The target is the ribonuclease P protein component: MLPKQHKFTSPTDFSRTIKRGRRAGSRTVVVHLNEPDAGATPAHQGGPRVGLIVSKAVGNAVLRHRTSRRLRHVLASLFDALPPTVDIVVRALPASGGASSADLERDLRKALRRLGALHE

The starting antibody Fv, with chains H: and L: each numbered sequentially, is: VH: EVQLVQSGAEVKKPGASVKVSCKASGYNILGYGIHWVRQAPGQGLEWIGGIYAMFDVPIYRRKFQGRVTMTADTSTSTVYMELSSLRSEDTAVYYCARSTRIGLDYWGQGTLVTVSS VL: DVQVTQSPSSLSASVGDRVTITCRSSQSVSYSSLNFGISWYLHKPGKAPQLLIYETSKRASGVPDRFSGSGSGTDFTLTISSLQPEDFATYYCMQRLKAPLTFGQGTKVEIK

In silico complex, binder last:
Amino acid sequence: MLPKQHKFTSPTDFSRTIKRGRRAGSRTVVVHLNEPDAGATPAHQGGPRVGLIVSKAVGNAVLRHRTSRRLRHVLASLFDALPPTVDIVVRALPASGGASSADLERDLRKALRRLGALHE
Amino acid sequence: EVQLVQSGAEVKKPGASVKVSCKASGYNILGYGIHWVRQAPGQGLEWIGGIYAMFDVPIYRRKFQGRVTMTADTSTSTVYMELSSLRSEDTAVYYCARSTRIGLDYWGQGTLVTVSS
Amino acid sequence: DVQVTQSPSSLSASVGDRVTITCRSSQSVSYSSLNFGISWYLHKPGKAPQLLIYETSKRASGVPDRFSGSGSGTDFTLTISSLQPEDFATYYCMQRLKAPLTFGQGTKVEIK
């Protein structure tokens, strides 16, 4: 289970991002990105809002905690490079449970570049 | 009004540790990174690392890995940097700064750490 | 790691002078339509550093328009069009595209 400080504040944030956003997939993650109206989001106060989904499809509790920790480190390294106006949902796919931190970083950066949220 | 207020100056012996606090007010620290930057006498600015409370993880410059620990206490809106195994070359003014996409936009007042025999 | 190198290390100037400081990165920090990698800071003894320019050319809130930034790729400049008494300080460029964040060595602007 992810700590509250590392995900959206409500189920509505997840649903809005997934349903109204664009998405890009990879072997280990799917990324959804939405740019809500500027006045409707706290993103303009501190930066992008990020939600992380690591379900039982990834593996047992040990694998889920490890995958979540690795993804949180990658996201922290990228946070300042992301547009402050976006809401992002990162969904860990089953292959992520066996993936290295380097694999997760590569896939996450690739998905974010395809969505126009990250530049090299 | 955004403010970052740091703990006071410290004098330490070689081999000791120091823990500097940075209390944030005027905003929600969950939406921002807090980075630590130091300046030794006669030297430029050097980035040490940063912590993102939203992710509860720090990122450290490689040369400090193993000697530095950064933590965040969201209940008190305070970030801490602890530097261990102090050496004389760690004598510096240590700054915390808020990080956003536009850069390090608000800085603490600085904390002088002096390491001497 | 991306290194950034400033030139000159110091300069002497008078009030009213035009001052130019350069910053060169070891890798490109400009991509397509976005220049996330270079920002400029002003630092006076006894005070905290102050953000002047972000995204290569955008002025931070409250920064006078005599400060301007330009550049792309690996080569960047900070220009002060008419130096004022409060502008005597040390200036730093910083890249933030890739961790570790790295500062230039600084350029001290002194009164002549």
């Amino acid at each position: 289970m992810l700590p509250k400080q590392h995900k959206f504040t409500s189920p509505t944030d997840f649903s809005r991002t997934i349903k109204r956003g664009r998405r890009a997939g990879s072997r280990t993650v799917v990324v959804h990105l939405n740019e809500p109206d500027a006045g409707a989001t706290p993103a303009h106060q501190g930066g992008p809002r990020v939600g992380l989904i690591v379900s039982k499809a990834v593996g047992n509790a040990v694998l889920r905690h490890r995958t979540s920790r690795r993804l949180r480190h990658v996201l922290a390294s990228l946070f300042d490079a992301l547009p402050p106006t976006v809401d992002i949902v990162v969904r860990a796919l089953p292959a992520s449970g066996g993936a290295s931190s380097a694999d997760l970083e590569r896939d996450l950066r690739k998905a974010l570049r395809r969505l126009g949220a990250l530049h090299e | 009004e955004v403010q970052l207020v740091q703990s006071g100056a410290e004098v330490k012996k070689p081999g000791a540790s120091v823990k500097v606090s940075c209390k944030a007010s005027g905003y929600n620290i969950l939406g921002y990174g807090i980075h630590w930057v130091r300046q030794a006498p006669g030297q430029g600015l050097e980035w040490i690392g940063g912590i993102y409370a939203m992710f509860d993880v720090p990122i450290y410059r490689r040369k400090f890995q193993g000697r530095v620990t950064m933590t965040a206490d969201t209940s008190t809106s305070t970030v801490y940097m602890e530097l261990s195994s102090l050496r004389s070359e760690d004598t510096a003014v240590y700054y915390c700064a808020r990080s956003t996409r536009i850069g390090l936009d608000y800085w603490g007042q600085g904390t002088l750490v002096t390491v001497s025999s | 790691d991306v290194q950034v190198t400033q030139s000159p290390s110091s300069l002497s100037a008078s009030v009213g002078d035009r001052v130019t400081i350069t910053c060169r990165s070891s890798q490109s920090v400009s991509y397509s339509s976005l220049n996330f990698g270079i920002s400029w800071y002003l630092h006076k003894p006894g005070k905290a550093p102050q953000l002047l320019i972000y995204e290569t050319s955008k002025r931070a809130s409250g920064v006078p328009d005599r400060f301007s930034g330009s550049g792309s790729g690996t080569d960047f400049t900070l220009t002060i069009s008419s130096l004022q008494p409060e502008d005597f300080a040390t200036y730093y460029c910083m890249q933030r595209l890739k961790a570790p964040l790295t500062f230039g060595q600084g350029t001290k602007v002194e009164i002549k």

All structures and effects here come from comparing computed models, not from measurement.

## Variant 1

The changes are H:Y32->Q, H:V57->H and H:P58->K. Target residues carry no prefix: H:Y32 hydrogen-bonds to the Q45 backbone and rests on G46, H:V57 lies against R72 and H73, and H:P58 grazes H73. Judged against the starting design, our first parent, the set confers greatly diminished predicted binding. No reliable pose emerges, and no single change can be blamed.

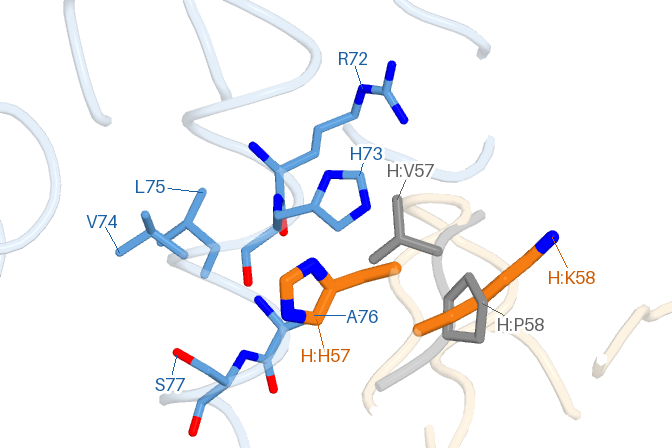
H:V57->H and H:P58->K overlaid on the parent's pose near R72 and H73, with old side chains gray, new ones orange and target residues blue. Each close-up shows one of several predicted models, with close polar atoms joined by dashes; the discussion ignores those that don't recur across predictions.

## Variant 2

H:S99->W replaces a CDR-H3 serine that hydrogen-bonds to D80. For predicted binding, the change is very harmful. The antibody cannot be placed with confidence. Tryptophan lacks the hydroxyl and is probably too large for this spot.

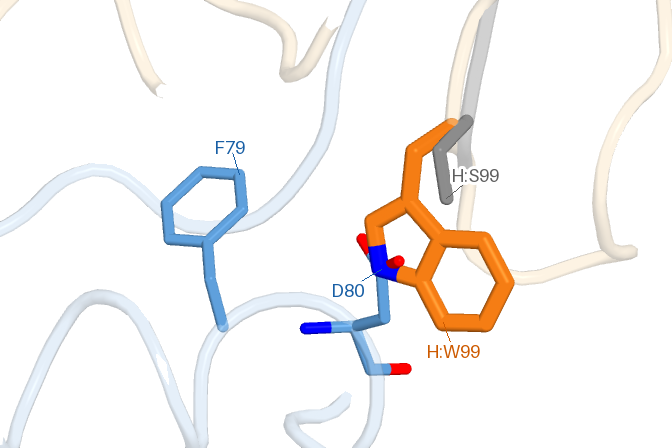
H:S99->W overlaid on the parent's pose beside F79 and D80.

## Variant 3

H:T100->K alters the next residue, which only brushes D80. Relative to the parent, predicted binding deteriorates sharply. The pose is uncertain. Lysine might seem a natural partner for aspartate, but its long side chain may not fit here.

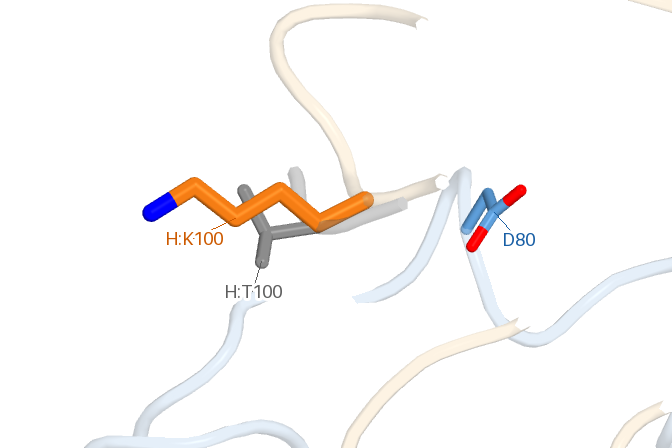
H:T100->K beside D80.

## Variant 4

H:Y32->R comes with L:S33->G and L:N35->S. The tyrosine contacts Q45 and G46, while neither CDR-L1 residue has a steady partner. Judged against the parent, the set confers greatly improved predicted binding, and this variant becomes the parent.

H:R32 hydrogen-bonds to the G46 backbone, L:S35 hydrogen-bonds to H119, and L:G33 grazes H119 and E120. Elsewhere, H:N28 reaches Q45 and H:V57 reaches A76, while H:I59 leaves S77. Hydrogen bonds to two separate target loops may steady the complex, though the credit cannot be divided.

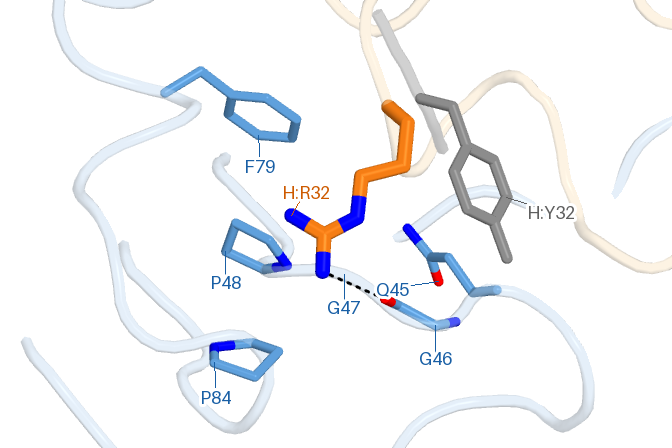
H:Y32->R beside Q45, G46, G47 and P48.

## Variant 5

The changes are H:G31->I, H:V57->E and H:S99->N. The glycine skims Q45, G47, P48 and F79, the valine covers R72, H73 and A76, and the serine bonds to D80. For modelled binding, the combination is very harmful. There is no dependable pose to inspect, but crowding or a new charge against the target helix could contribute.

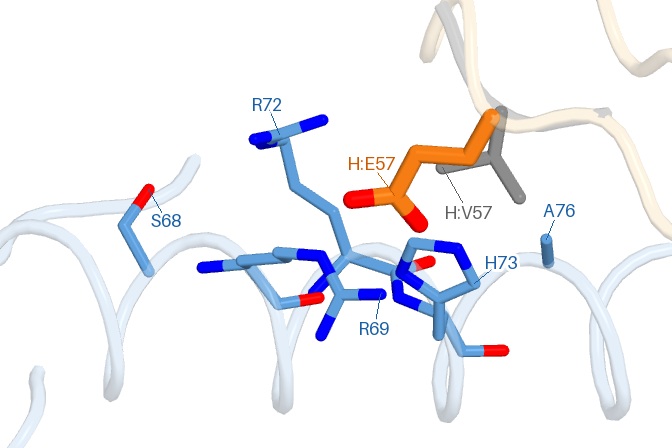
H:V57->E overlaid on the parent's pose near R72, H73 and A76.

## Variant 6

Here H:V57->T joins L:G33->A and L:F36->I. The valine sits on R72, H73 and A76, the glycine brushes H119 and E120, and the phenylalanine leans on D80 and A81. Predicted binding deteriorates steeply from the parent's. The model finds no convincing pose. Losing the ring over D80 and A81 may matter, but that change is not isolated.

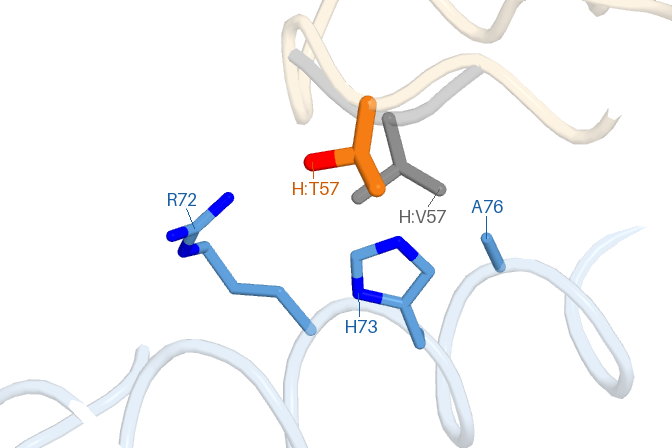
H:V57->T overlaid on the parent's pose near R72, H73 and A76.

## Variant 7

H:I102->A in CDR-H3 and L:V29->I in CDR-L1 alter residues with no steady target contact. The pair confers improved predicted binding and is carried forward. Neither new residue engages the target, and H:N28 loses Q45, so the contacts do not explain the gain.

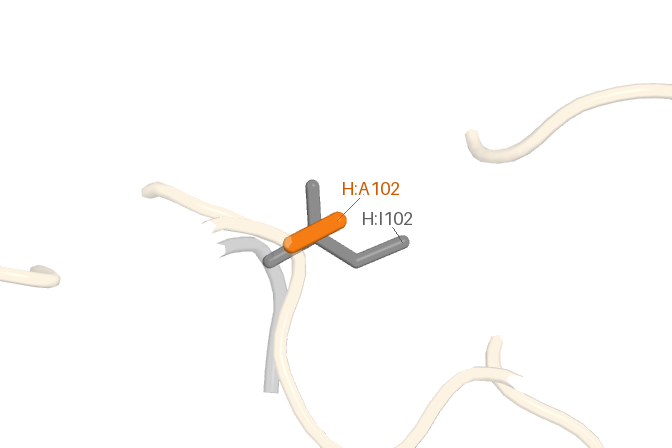
H:I102->A, with no target residue close enough to draw.

## Variant 8

L:P100->T replaces a CDR-L3 proline that has no lasting contact with the target. For predicted binding, the change is beneficial, and it joins the parent.

The threonine has no steady partner either. However, H:L30 meets K7, H:I59 meets A76, and the L:S32 backbone hydrogen-bonds to R109, while H:M54 loses V50. Proline restricts the backbone, so its removal may let the neighbouring loops settle differently.

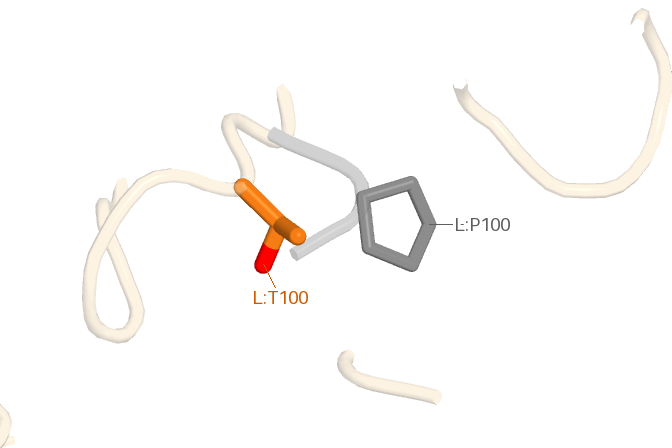
L:P100->T, with no target residue near enough to show.

## Variant 9

H:V57->L and H:S99->E alter the valine on R72, H73 and A76 and the serine bonded to D80. Relative to the parent, modelled binding deteriorates greatly. The pose shifts: H:L57 and H:I59 miss A76, and H:Y52 loses D80. H:E99 puts a negative charge close to D80, making repulsion a likely contributor.

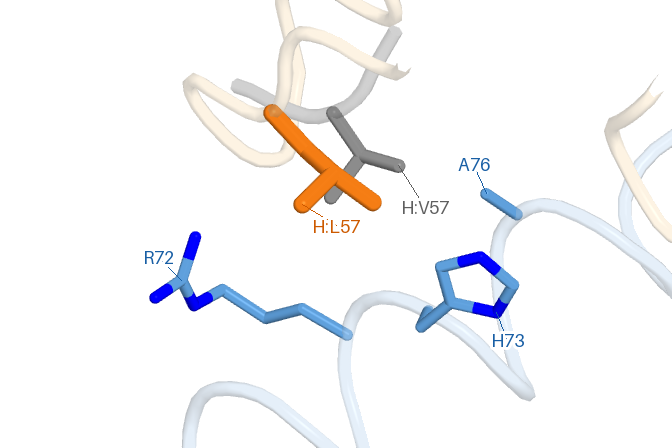
H:V57->L beside R72, H73 and A76.

## Variant 10

H:S99->Y and H:R101->K replace residues that hydrogen-bond to D80 and the A81 backbone, respectively. Judged against the parent, they confer much weaker predicted binding. H:Y99 rests against D80 and H:K101 merely grazes it, while H:I59 leaves A76, and L:K98 and L:A99 leave S77. Both CDR-H3 hydrogen bonds are gone, and ring packing apparently cannot compensate.

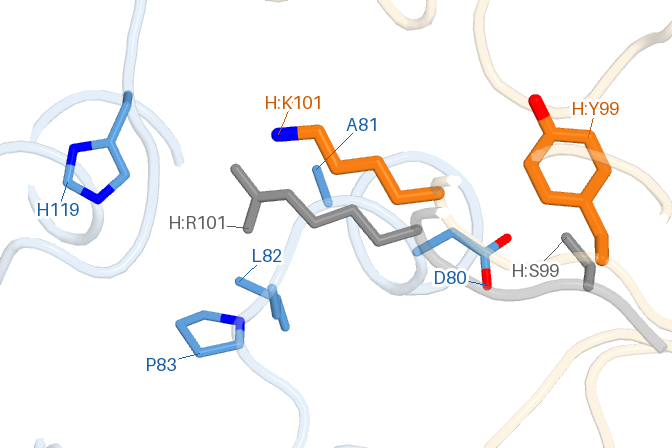
H:S99->Y and H:R101->K near D80 and A81.

## Variant 11

L:G33->F adds a ring where glycine lightly touches R109, H119 and E120. For predicted binding, the change is essentially inconsequential, and the parent stays. The ring lies against R109 and E120, but H:L30 loses K7, perhaps offsetting any gain.

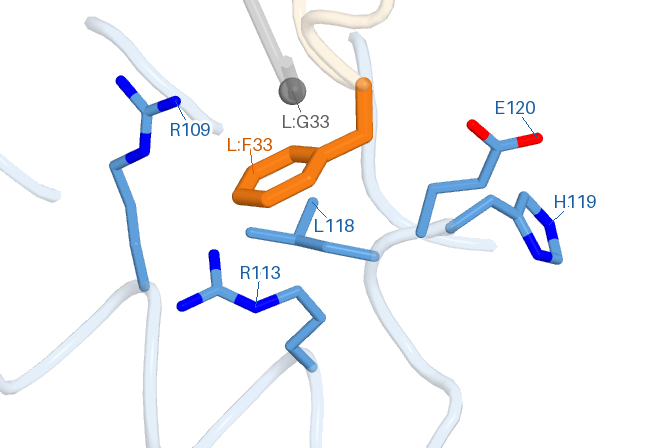
L:G33->F near R109, H119 and E120.

## Variant 12

H:F55->L is paired with L:G33->H. In CDR-H2, H:F55 nestles among V50, R72, L75, A76 and F79, and its backbone bonds to R72. L:G33 skims R109, H119 and E120. Predicted binding persists about unchanged, so neither change is kept.

Leucine loses R72 but retains the hydrophobic contacts, suggesting that an aromatic ring is not essential. L:H33 meets E120, and H:R32 gains a hydrogen bond to the Q45 backbone.

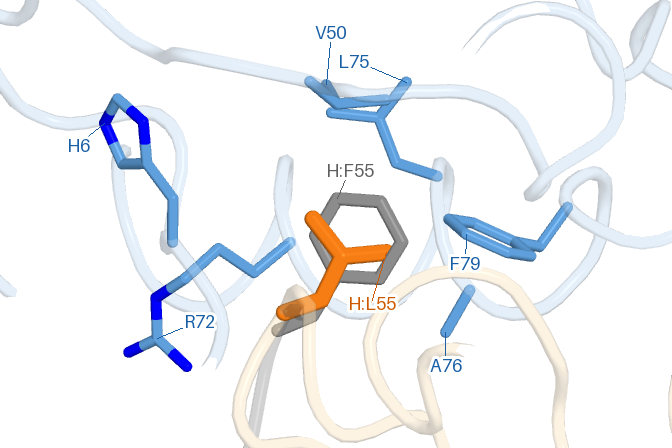
H:F55->L among V50, R72, L75, A76 and F79.

## Variant 13

The changes are H:M54->H, H:V57->I and L:G33->N. The methionine touches R49 and F79, the valine covers R72, H73 and A76, and the glycine brushes R109, H119 and E120. The set confers no clear change in predicted binding and is not adopted.

H:H54 adds K7 and V50, hydrogen-bonding to the V50 backbone. H:I57 keeps the valine's partners, and L:N33 stays peripheral. H:I59 gains S77 and L:K98 rests on E105, while H:L30 loses K7. More contacts need not mean a better prediction.

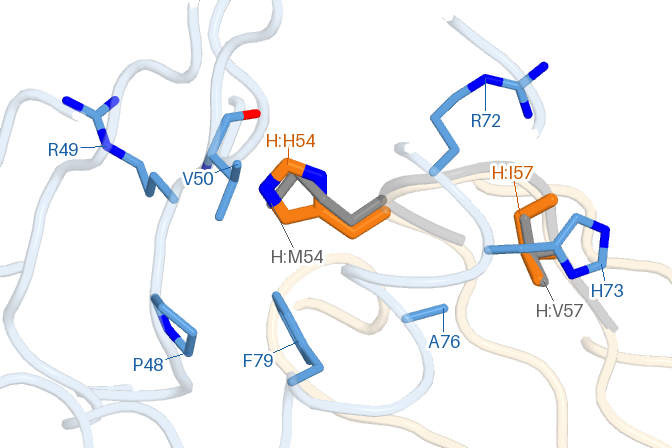
H:M54->H and H:V57->I near R49, V50, R72, H73 and F79.

## Variant 14

H:G33->N replaces a CDR-H1 glycine that just reaches D80. For expected binding, the change is very harmful. Asparagine only grazes A76 and D80, and H:Y52 loses both its packing and its hydrogen bond with D80. H:L30 trades K7 for P3, and H:M54 meets H6. The added side chain probably disturbs the close fit around D80.

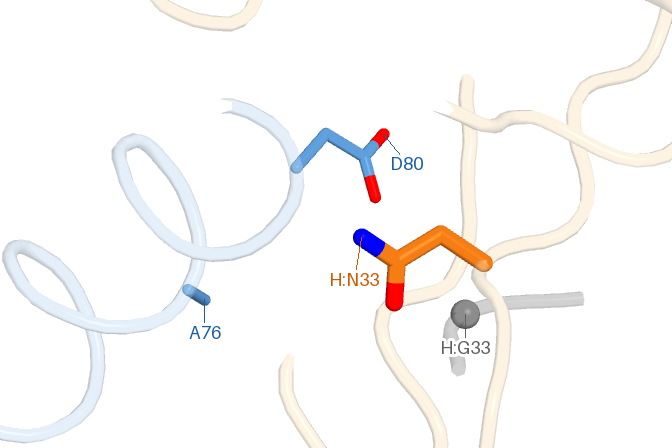
H:G33->N beside A76 and D80.

## Variant 15

L:S32->F replaces a serine whose backbone hydrogen-bonds to R109. Predicted binding remains about level with the parent, which is retained. The bond survives, as a backbone bond can, and the ring's added contact with R109 seems to offer little.

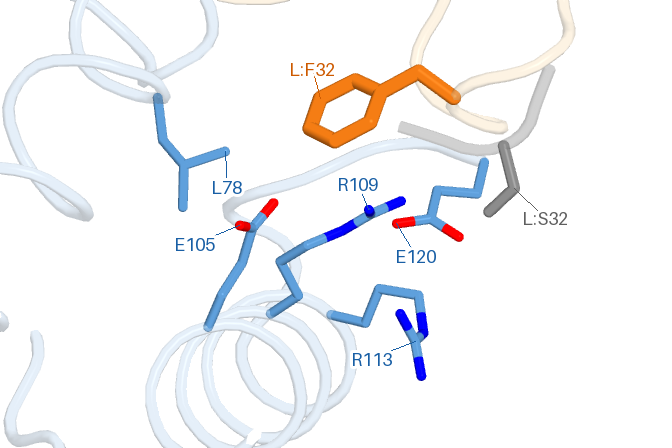
L:S32->F near E105, R109 and R113.

## Variant 16

H:F55->K alters the residue lying among V50, R72, L75, A76 and F79. Judged against the parent, it confers greatly diminished predicted binding. No trustworthy pose results. Unlike leucine, lysine brings a positive charge to a hydrophobic patch beside R72, which is probably costly.

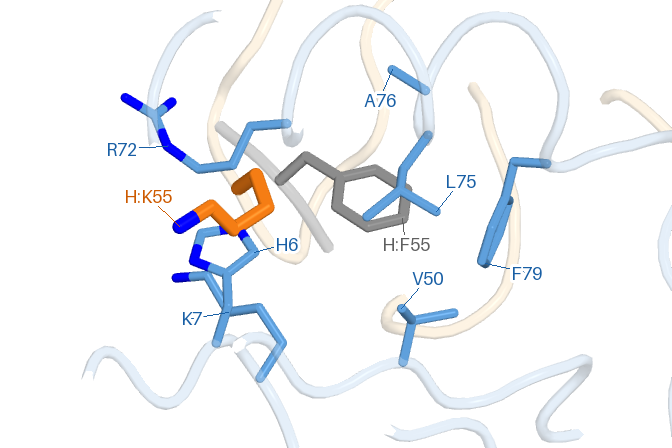
H:F55->K overlaid on the parent's pose among V50, R72, L75 and F79.

## Variant 17

The changes are H:A53->W, H:V57->I and H:T100->H. The alanine brushes K7, the valine covers R72, H73 and A76, and the threonine grazes D80. For predicted binding, the combination is very harmful.

H:W53 reaches Q5, but H:H100 has no steady partner. H:Y52, H:I57 and H:I59 all lose A76, and L:K98 stops packing against S77. Since variant 13 tolerates H:I57, the two bulkier replacements are the likelier causes.

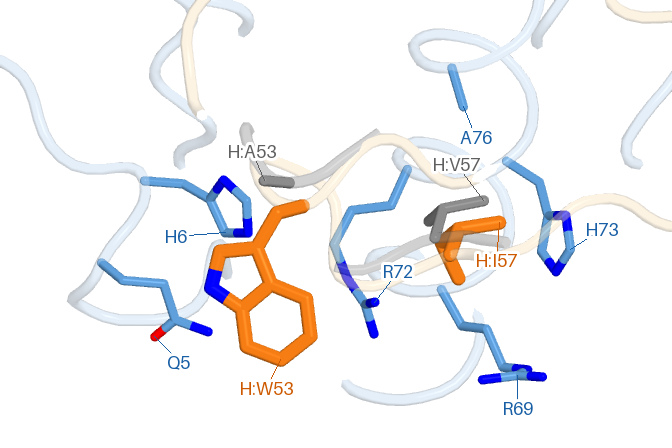
H:A53->W and H:V57->I near Q5, R72, H73 and A76.

## What the target wants

The best design is variant 8, which is predicted to bind far better than the start. It carries H:Y32->R, H:I102->A, L:V29->I, L:S33->G, L:N35->S and L:P100->T.

Its sequence is: VH: EVQLVQSGAEVKKPGASVKVSCKASGYNILGRGIHWVRQAPGQGLEWIGGIYAMFDVPIYRRKFQGRVTMTADTSTSTVYMELSSLRSEDTAVYYCARSTRAGLDYWGQGTLVTVSS VL: DVQVTQSPSSLSASVGDRVTITCRSSQSISYSGLSFGISWYLHKPGKAPQLLIYETSKRASGVPDRFSGSGSGTDFTLTISSLQPEDFATYYCMQRLKATLTFGQGTKVEIK

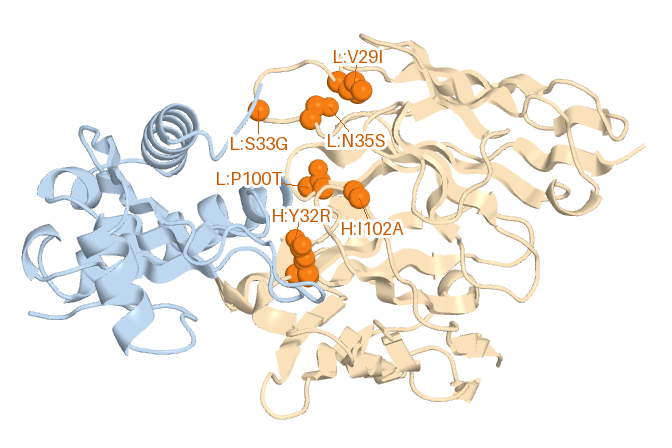
The final complex, with the target pale blue, the binder pale orange and side chains that differ from the start as orange spheres.

The predictions favor a hydrophobic CDR-H2 against the target helix from R72 to F79. H:F55 is central, supported by H:Y52, H:M54, H:V57 and H:I59. Histidine at H:54, leucine at H:55 and isoleucine at H:57 are tolerated in the combinations tried.

They also favor a close polar fit around D80, with hydrogen bonds from H:Y52 and H:S99, a salt bridge from L:R96, and the L:F36 ring alongside. Nearby, H:R101 bonds to the A81 backbone, the L:A99 backbone bonds to that of S77, and L:K98 pairs with E105.

At the edges, the models prefer H:R32, L:G33 and L:S35 as a set. Away from direct contact, they prefer H:A102 with L:I29, and threonine over proline at L:100. Larger side chains at L:32 or L:33 bring no clear gain.

The predictions argue against lysine at H:55 and, less directly, an acid facing D80. Above all, they favor keeping H:G33, H:S99 and H:T100 small, since every variant that enlarges one of these neighbours of D80 fares far worse.